# Substitutions in a minibinder against a Paenibacillus S-layer homology protein

The target is an S-layer homology domain-containing protein from Paenibacillus.

Target sequence: MKGTGDNTFSPNRDITRSEFSEIVVVGLGLMGLDIPENNFSDVPASAWYENSVAIASEFGIVRGYSNGLFNGNQEITREQGIVMIARAYNLINPQPALSEERIDSLLAGYGDAASVAGWARQDVARLIEADILQGQGQMQLNPKANITRAEVAALVARLLKTTDLIDK

Starting binder sequence: MLSEEEKKELYEEYGALFLIDVGIEYRDKGLPLEEYYEKIRRLKLPESKEDFEKILEEFPDSPFIKEFKEFLEKIEKES

Modelled complex:
């Protein structure tokens, strides 16, 4: 990973929104795109993550806040990361919304399914159905835990395999 | 002690991360991105020590190899 100081090789470190944008853009093969400057007041043109944030935002994978901020240093939870990965998946493989019955069925195998936020249920279920999201031991989703760099990389890699962008 | 399923998950996660870190290196050094993507397109997500080692062999000049080999040894030691 591009160095940000002495701690650049911390694969178990909780990921930030800027780092998430980097991993997704690299994994989807988008980092060579020539894009317009970003619209976020807190993402300077000189930032190492600026291009990736701009690309990920252009594709609707990450979104800013109504105040024009991106908050690139904010750590994200697993369910937040899953929602953003699901946006990328839906761009590549558009599908109708899952019924509530299908969502319940997909989540039923996980002991902590009730802790998934209402706004994330569709996307969590979508990634389970697509075999992109695999639980974390003992049938747990851990939706409120912060997600690590390694975990995001795995989700992106599984997205690519499921959409046939890389060999299975 | 790590179960076989836990080891499989770790090989997959850290193998994927290694590949991402290599991709960022290619961009930062101006190396040909299409070469990188052609290679990773053919790669299987690693589920074993052998799979992980094959991933490392695809990018033998990467500055990350030593650190990821040390991680591989840590996984094996905890089993």
């Amino acid at each position: 990973m591009k160095g940000t100081g002495d701690n650049t090789f911390s694969p178990n470190r909780d990921i930030t929104r800027s780092e998430f944008s980097e991993i997704v853009v690299v994994g989807l093969g988008l980092m060579g795109l020539d894009i317009p400057e970003n619209n976020f007041s807190d993402v300077p043109a000189s930032a190492w993550y600026e291009n990736s944030v701009a690309i990920a935002s252009e594709f609707g994978i990450v979104r800013g806040y109504s105040n024009g901020l991106f908050n690139g240093n904010q750590e994200i939870t697993r369910e937040q990361g899953i929602v953003m990965i699901a946006r990328a998946y839906n761009l590549i493989n558009p599908q109708p919304a899952l019924s509530e019955e299908r969502i319940d069925s997909l989540l039923a195998g996980y002991g902590d399914a009730a802790s998934v936020a209402g706004w994330a249920r569709q996307d969590v279920a979508r990634l389970i159905e697509a075999d992109i999201l695999q639980g974390q031991g003992q049938m747990q989703l851990n939706p409120k835990a912060n997600i690590t760099r390694a975990e995001v990389a795995a989700l992106v890699a599984r997205l690519l395999k499921t959409t046939d962008l890389i060999d299975k | 002690m790590l179960s076989e399923e836990e080891k499989k998950e770790l090989y997959e996660e850290y193998g994927a991360l290694f590949l991402i870190d290599v991709g960022i290196e290619y961009r930062d050094k101006g190396l040909p991105l299409e070469e990188y993507y052609e290679k990773i397109r053919r790669l299987k997500l690693p589920e074993s020590k052998e799979d992980f080692e094959k991933i490392l062999e695809e990018f033998p000049d990467s500055p990350f190899i030593k650190e990821f080999k040390e991680f591989l040894e840590k996984i094996e030691k905890e089993s």

All structures and changes in binding described here are computed, not measured.

## E67→Q

The substitution E67→Q, in binder helix 4, is predicted to be neutral relative to the starting design, which remains the baseline. Both side chains rest against target F9, and glutamine adds a hydrogen bond to the backbone of target N7. The negative charge therefore seems dispensable.

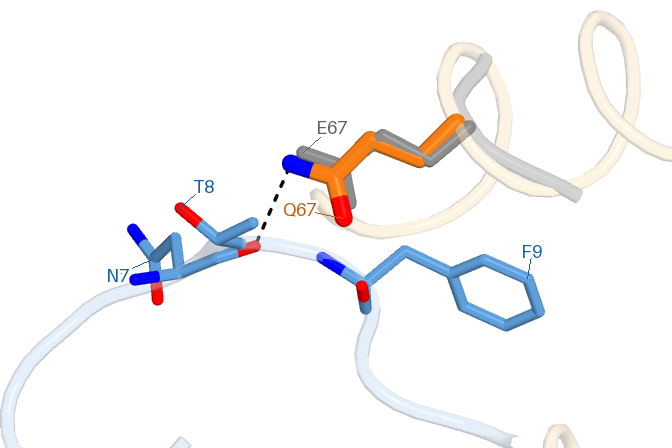
E67→Q beside target N7, T8 and F9, with the old side chain in gray, the new one in orange and target residues in blue. Only one of the repeated predictions is pictured each time, with dashes for its possible hydrogen bonds; some don't hold up in repeat predictions, and the text doesn't count them.

## Y37→N

In helix 2, Y37→N is predicted to be harmless but is not retained. Tyrosine hydrogen-bonds to the backbone of target V26 and lies against V26, G29 and M31, whereas the shorter asparagine reaches only G29. New salt bridges, from binder E12 to target K161 and binder E13 to target R158, may offset the loss.

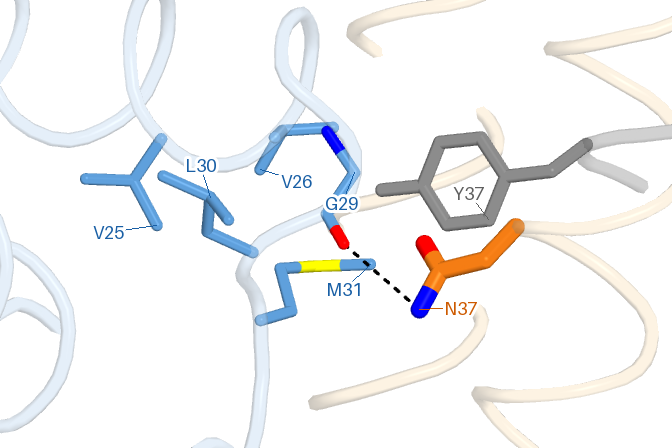
Y37→N with target V26, G29 and M31.

## D28→Q

D28→Q, in helix 1, is expected neither to help nor to hurt, and the baseline stands. Aspartate has no stable partner, and the longer glutamine only grazes target E22 and W48. Nearby contacts shift without evident benefit: binder I20, for example, trades target V26 for G27 and A153.

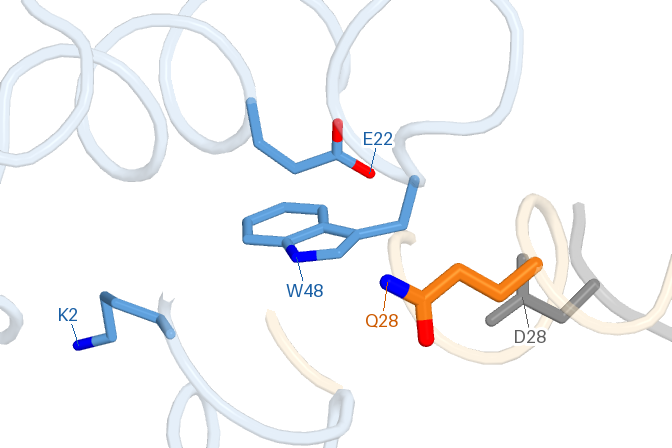
D28→Q with target K2, E22 and W48.

## F64→K

The helix 4 mutant F64→K is predicted to be neutral and is set aside. Phenylalanine only brushes target M1, and lysine makes no lasting contact, so there is probably little to lose here in this pose.

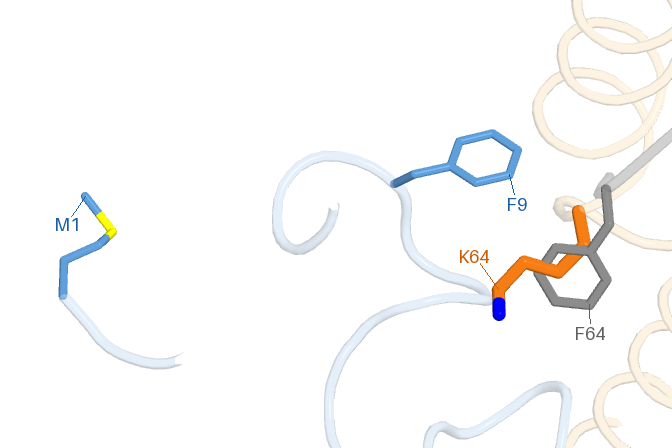
F64→K with target M1 and F9.

## D28→N

D28→N is predicted to be harmless, with no gain to carry forward. Neither aspartate nor its uncharged counterpart engages the target steadily. Together with the glutamine mutant, this suggests that the charge at binder position 28 matters little.

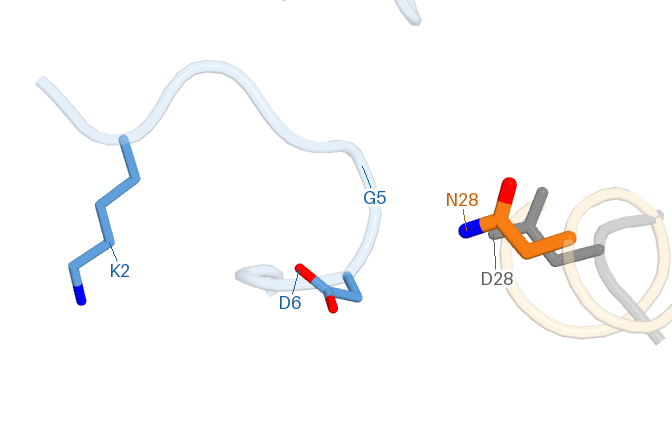
D28→N with target K2, G5 and D6.

## L17→I, I20→P and Y37→F

Combining L17→I and I20→P in helix 1 with Y37→F in helix 2 is predicted to destabilize the complex, and the mutant is dropped. In the baseline, binder L17 nestles among target P11, R149, A150 and A153, while binder I20 meets target I23 and V26. The mutant cannot be placed reliably, so its contacts are unknown. Proline probably distorts the helix, β-branched isoleucine may fit poorly, and phenylalanine lacks the hydroxyl for bonding to the target V26 backbone, but these effects cannot be separated.

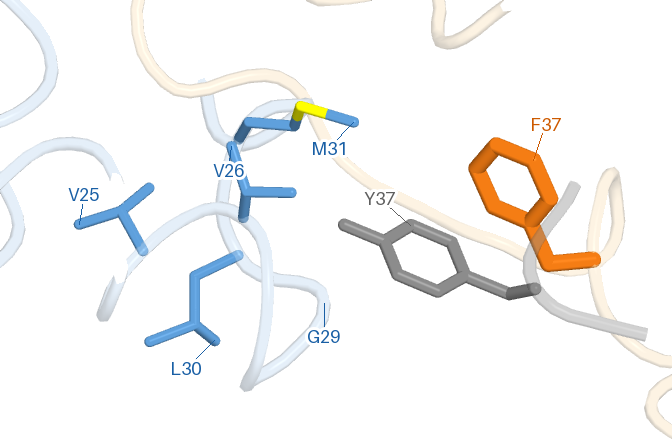
Y37→F, laid onto the baseline pose, with target V26, G29 and M31.

## A16→R, L17→D and R41→M

A16→R and L17→D in helix 1, with R41→M in helix 2, are expected to hurt and are not kept. Binder A16 and L17 both lie against target A153, and binder R41 contacts target I166 and makes a backbone hydrogen bond with D167. No dependable pose emerges for the mutant. A bulky arginine and a charged aspartate plausibly suit the close, largely nonpolar patch poorly, although no single substitution can be blamed.

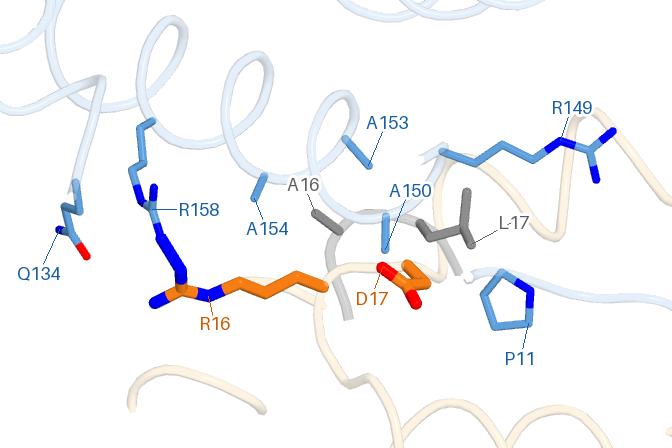
A16→R and L17→D with target P11, R149, A150, A153 and A154.

## L43→Q

The loop substitution L43→Q is predicted to be neutral, leaving the baseline unchanged. Leucine and glutamine each make only glancing contact with target D167, consistent with a peripheral position that accepts either polarity.

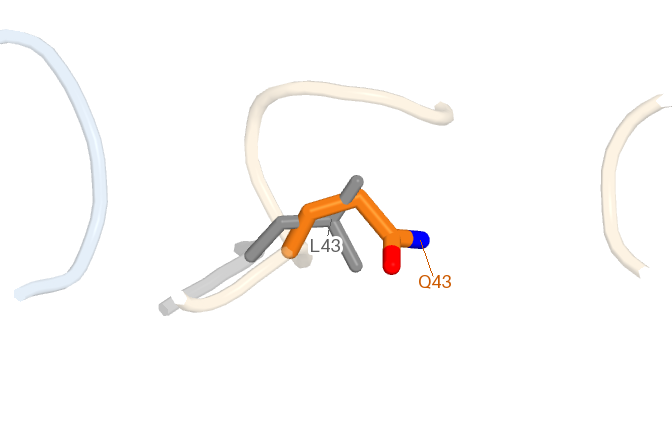
L43→Q, with no target residue near enough to be drawn.

## R42→N

No change in binding is expected from R42→N in helix 2, and it is not adopted. A marginal contact with target D167 disappears, as does the contact between binder Y14 and target A150. Neither appears essential.

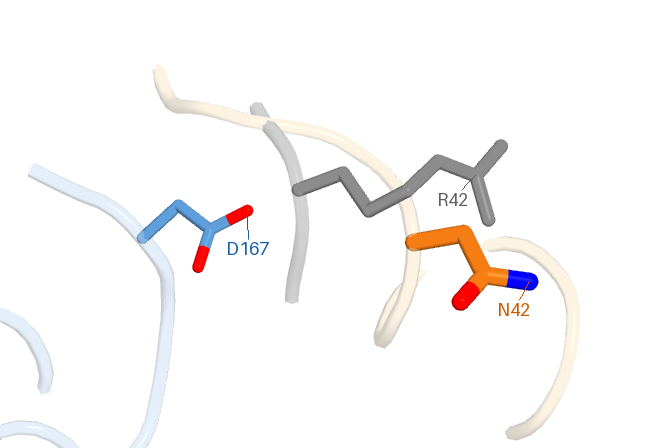
R42→N with target D167.

## E9→L

In helix 1, E9→L is predicted to be harmless, and the baseline keeps its glutamate. That residue has no steady partner in this pose, and leucine only skims target Q134 and R158. These polar neighbors probably offer little opportunity to bury a hydrophobic side chain.

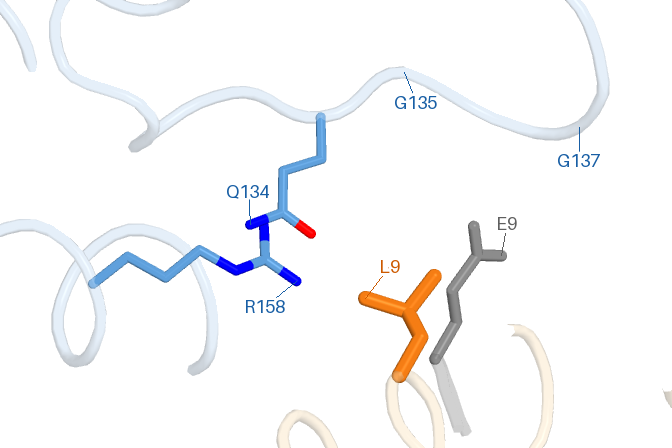
E9→L with target Q134, G135, G137 and R158.

## I24→V, Y36→Q and R41→L

The mutant carrying I24→V in helix 1 and Y36→Q and R41→L in helix 2 is predicted to be deleterious and is discarded. Binder I24 sits against target V26, which binder Y36 also touches lightly, and binder R41 meets target I166. The mutant's placement is too uncertain to assign contacts. Smaller side chains may leave target V26 less well covered, but the change at binder position 41 could also contribute.

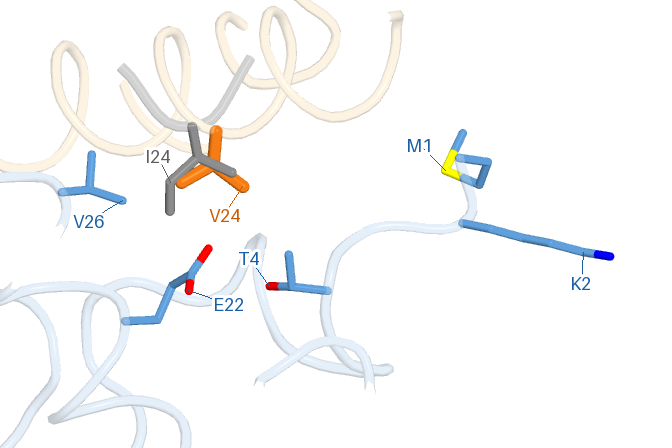
I24→V with target E22, V26 and residues near the target's N terminus.

## E12→K

E12→K, in helix 1, is predicted to be harmful, so glutamate stays. Binder E12 forms a salt bridge with target R158, whereas the mutant has no well-defined binding mode. Charge reversal likely turns attraction into repulsion, and because the substitution is made alone, the result points directly to this position.

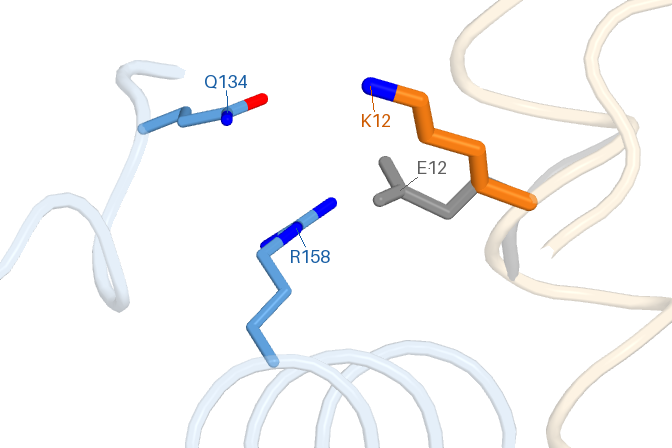
E12→K with target Q134 and R158.

## L45→W

The loop substitution L45→W is predicted to stabilize the complex, and this mutant becomes the baseline. Leucine contacts target A157 and K161, while tryptophan keeps A157 and exchanges K161 for L160 and I166. Its broad ring probably covers this hydrophobic patch more fully.

The pose also shifts, which may supply part of the gain. Binder E12 adds a salt bridge to target K161, binder L17 reaches target F9, and binder I20 reaches target A153.

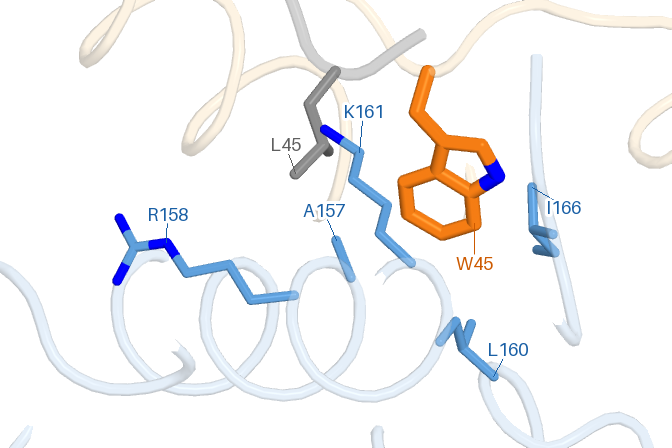
L45→W with target A157, L160, K161 and I166.

## E12→R, R41→M and R42→K

E12→R in helix 1, together with R41→M and R42→K in helix 2, is predicted to be strongly deleterious and is rejected. In the new baseline, binder E12 pairs with both target R158 and K161, while binder R41 and R42 have no persistent target contacts. The mutant yields no trustworthy pose. Placing arginine opposite two positive charges is the likeliest cause, in line with E12→K, although the other substitutions may add to the effect.

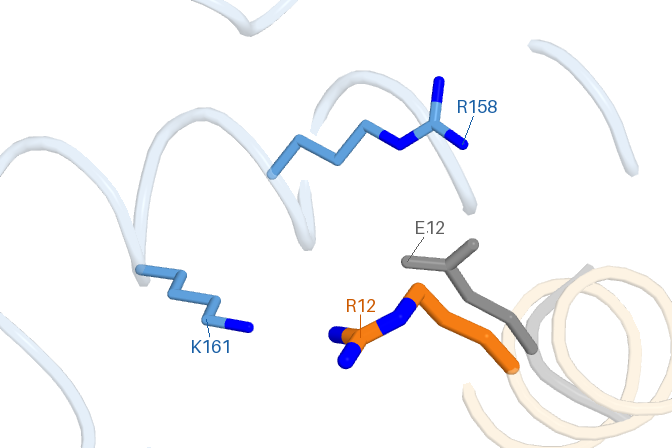
E12→R with target R158 and K161.

## E13→S

E13→S, in helix 1, is expected to help and joins W45 in the baseline. Glutamate lies against target A154, whereas serine lies against target A150. This exchange alone does not explain the gain. In the starting design, however, binder E13 is close to the like-charged target E151, so a small neutral residue may relieve repulsion while fitting the alanine-rich surface.

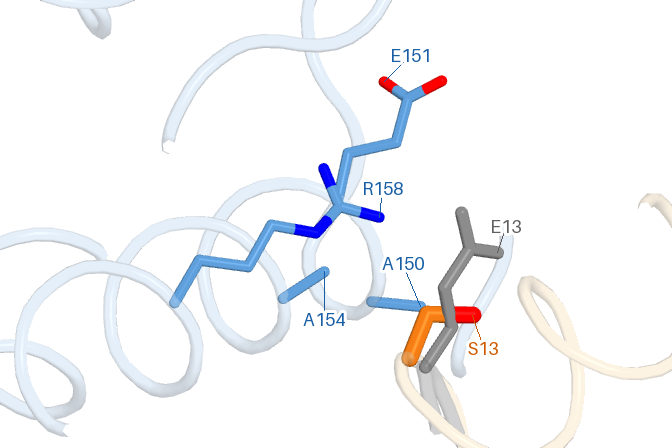
E13→S with target A150, E151, A154 and R158.

## A16→S, F64→L and F68→L

Together, A16→S in helix 1 and F64→L and F68→L in helix 4 are predicted to be beneficial, and all three are kept. Serine preserves alanine's contact with target A153. Both leucines contact target F9, as the phenylalanines do in the baseline, although binder position 64 loses target T8 and binder I20 loses target G27. The contacts offer no clear explanation. Leucines may fit more comfortably around target F9, but no substitution can be credited individually.

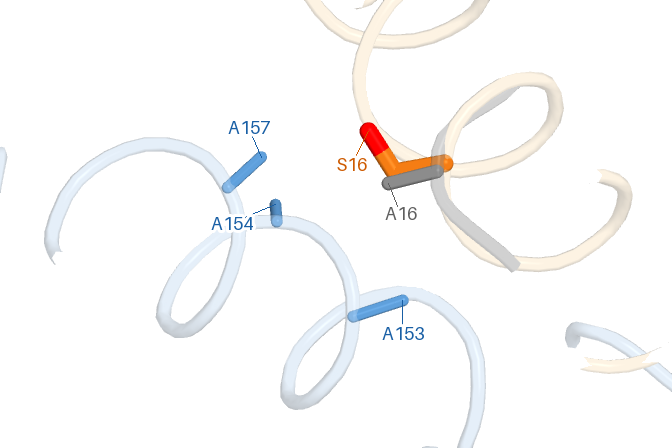
A16→S with target A153, A154 and A157.

## The resulting design

The best design carries E13→S, A16→S, L45→W, F64→L and F68→L. It is predicted to bind far better than the starting design, and its interface is modelled with confidence.

Final binder sequence: MLSEEEKKELYESYGSLFLIDVGIEYRDKGLPLEEYYEKIRRLKWPESKEDFEKILEEFPDSPLIKELKEFLEKIEKES

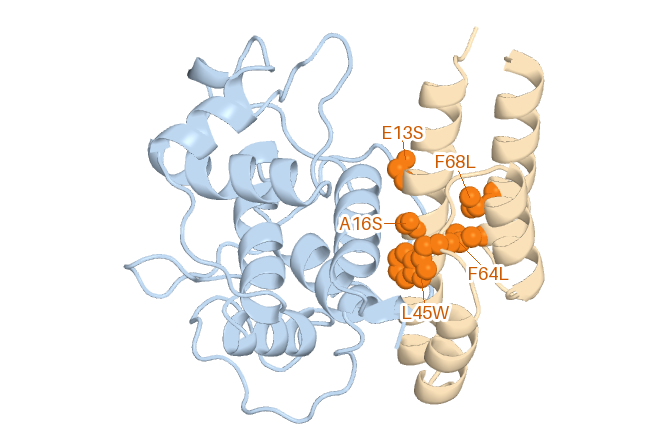
The final complex, with the target in pale blue, the binder in pale orange and side chains that differ from the start as orange spheres.

## What the target wants from a binder

The predictions favor a helix that lays nonpolar side chains across the target and flanks them with complementary charges. Binder Y14 and L17 cover target F9, P11 and A150, while binder I20 and I24 meet target V26. Small residues suit binder positions 13 and 16, opposite target A150 and A153. The best-supported charge preference is an acidic residue at binder position 12, facing target R158 and K161. The final model also pairs binder E9, D21 and R27 with target R158, R149 and E22, respectively, although E9 is replaceable in the starting design and the other two are untested.

Beyond that helix, the predictions favor a large aromatic residue at binder position 45, against target A157, L160 and I166, and accommodate leucines at binder positions 64 and 68, around target F9. Binder positions 28, 37, 42, 43 and 67 tolerate the single substitutions tried in the starting design.

The clearest thing to avoid is a positive charge at binder position 12. On the weaker evidence of combined substitutions, the predictions also disfavor proline within helix 1, charged residues at binder positions 16 and 17, and reduced hydrophobic cover over target V26.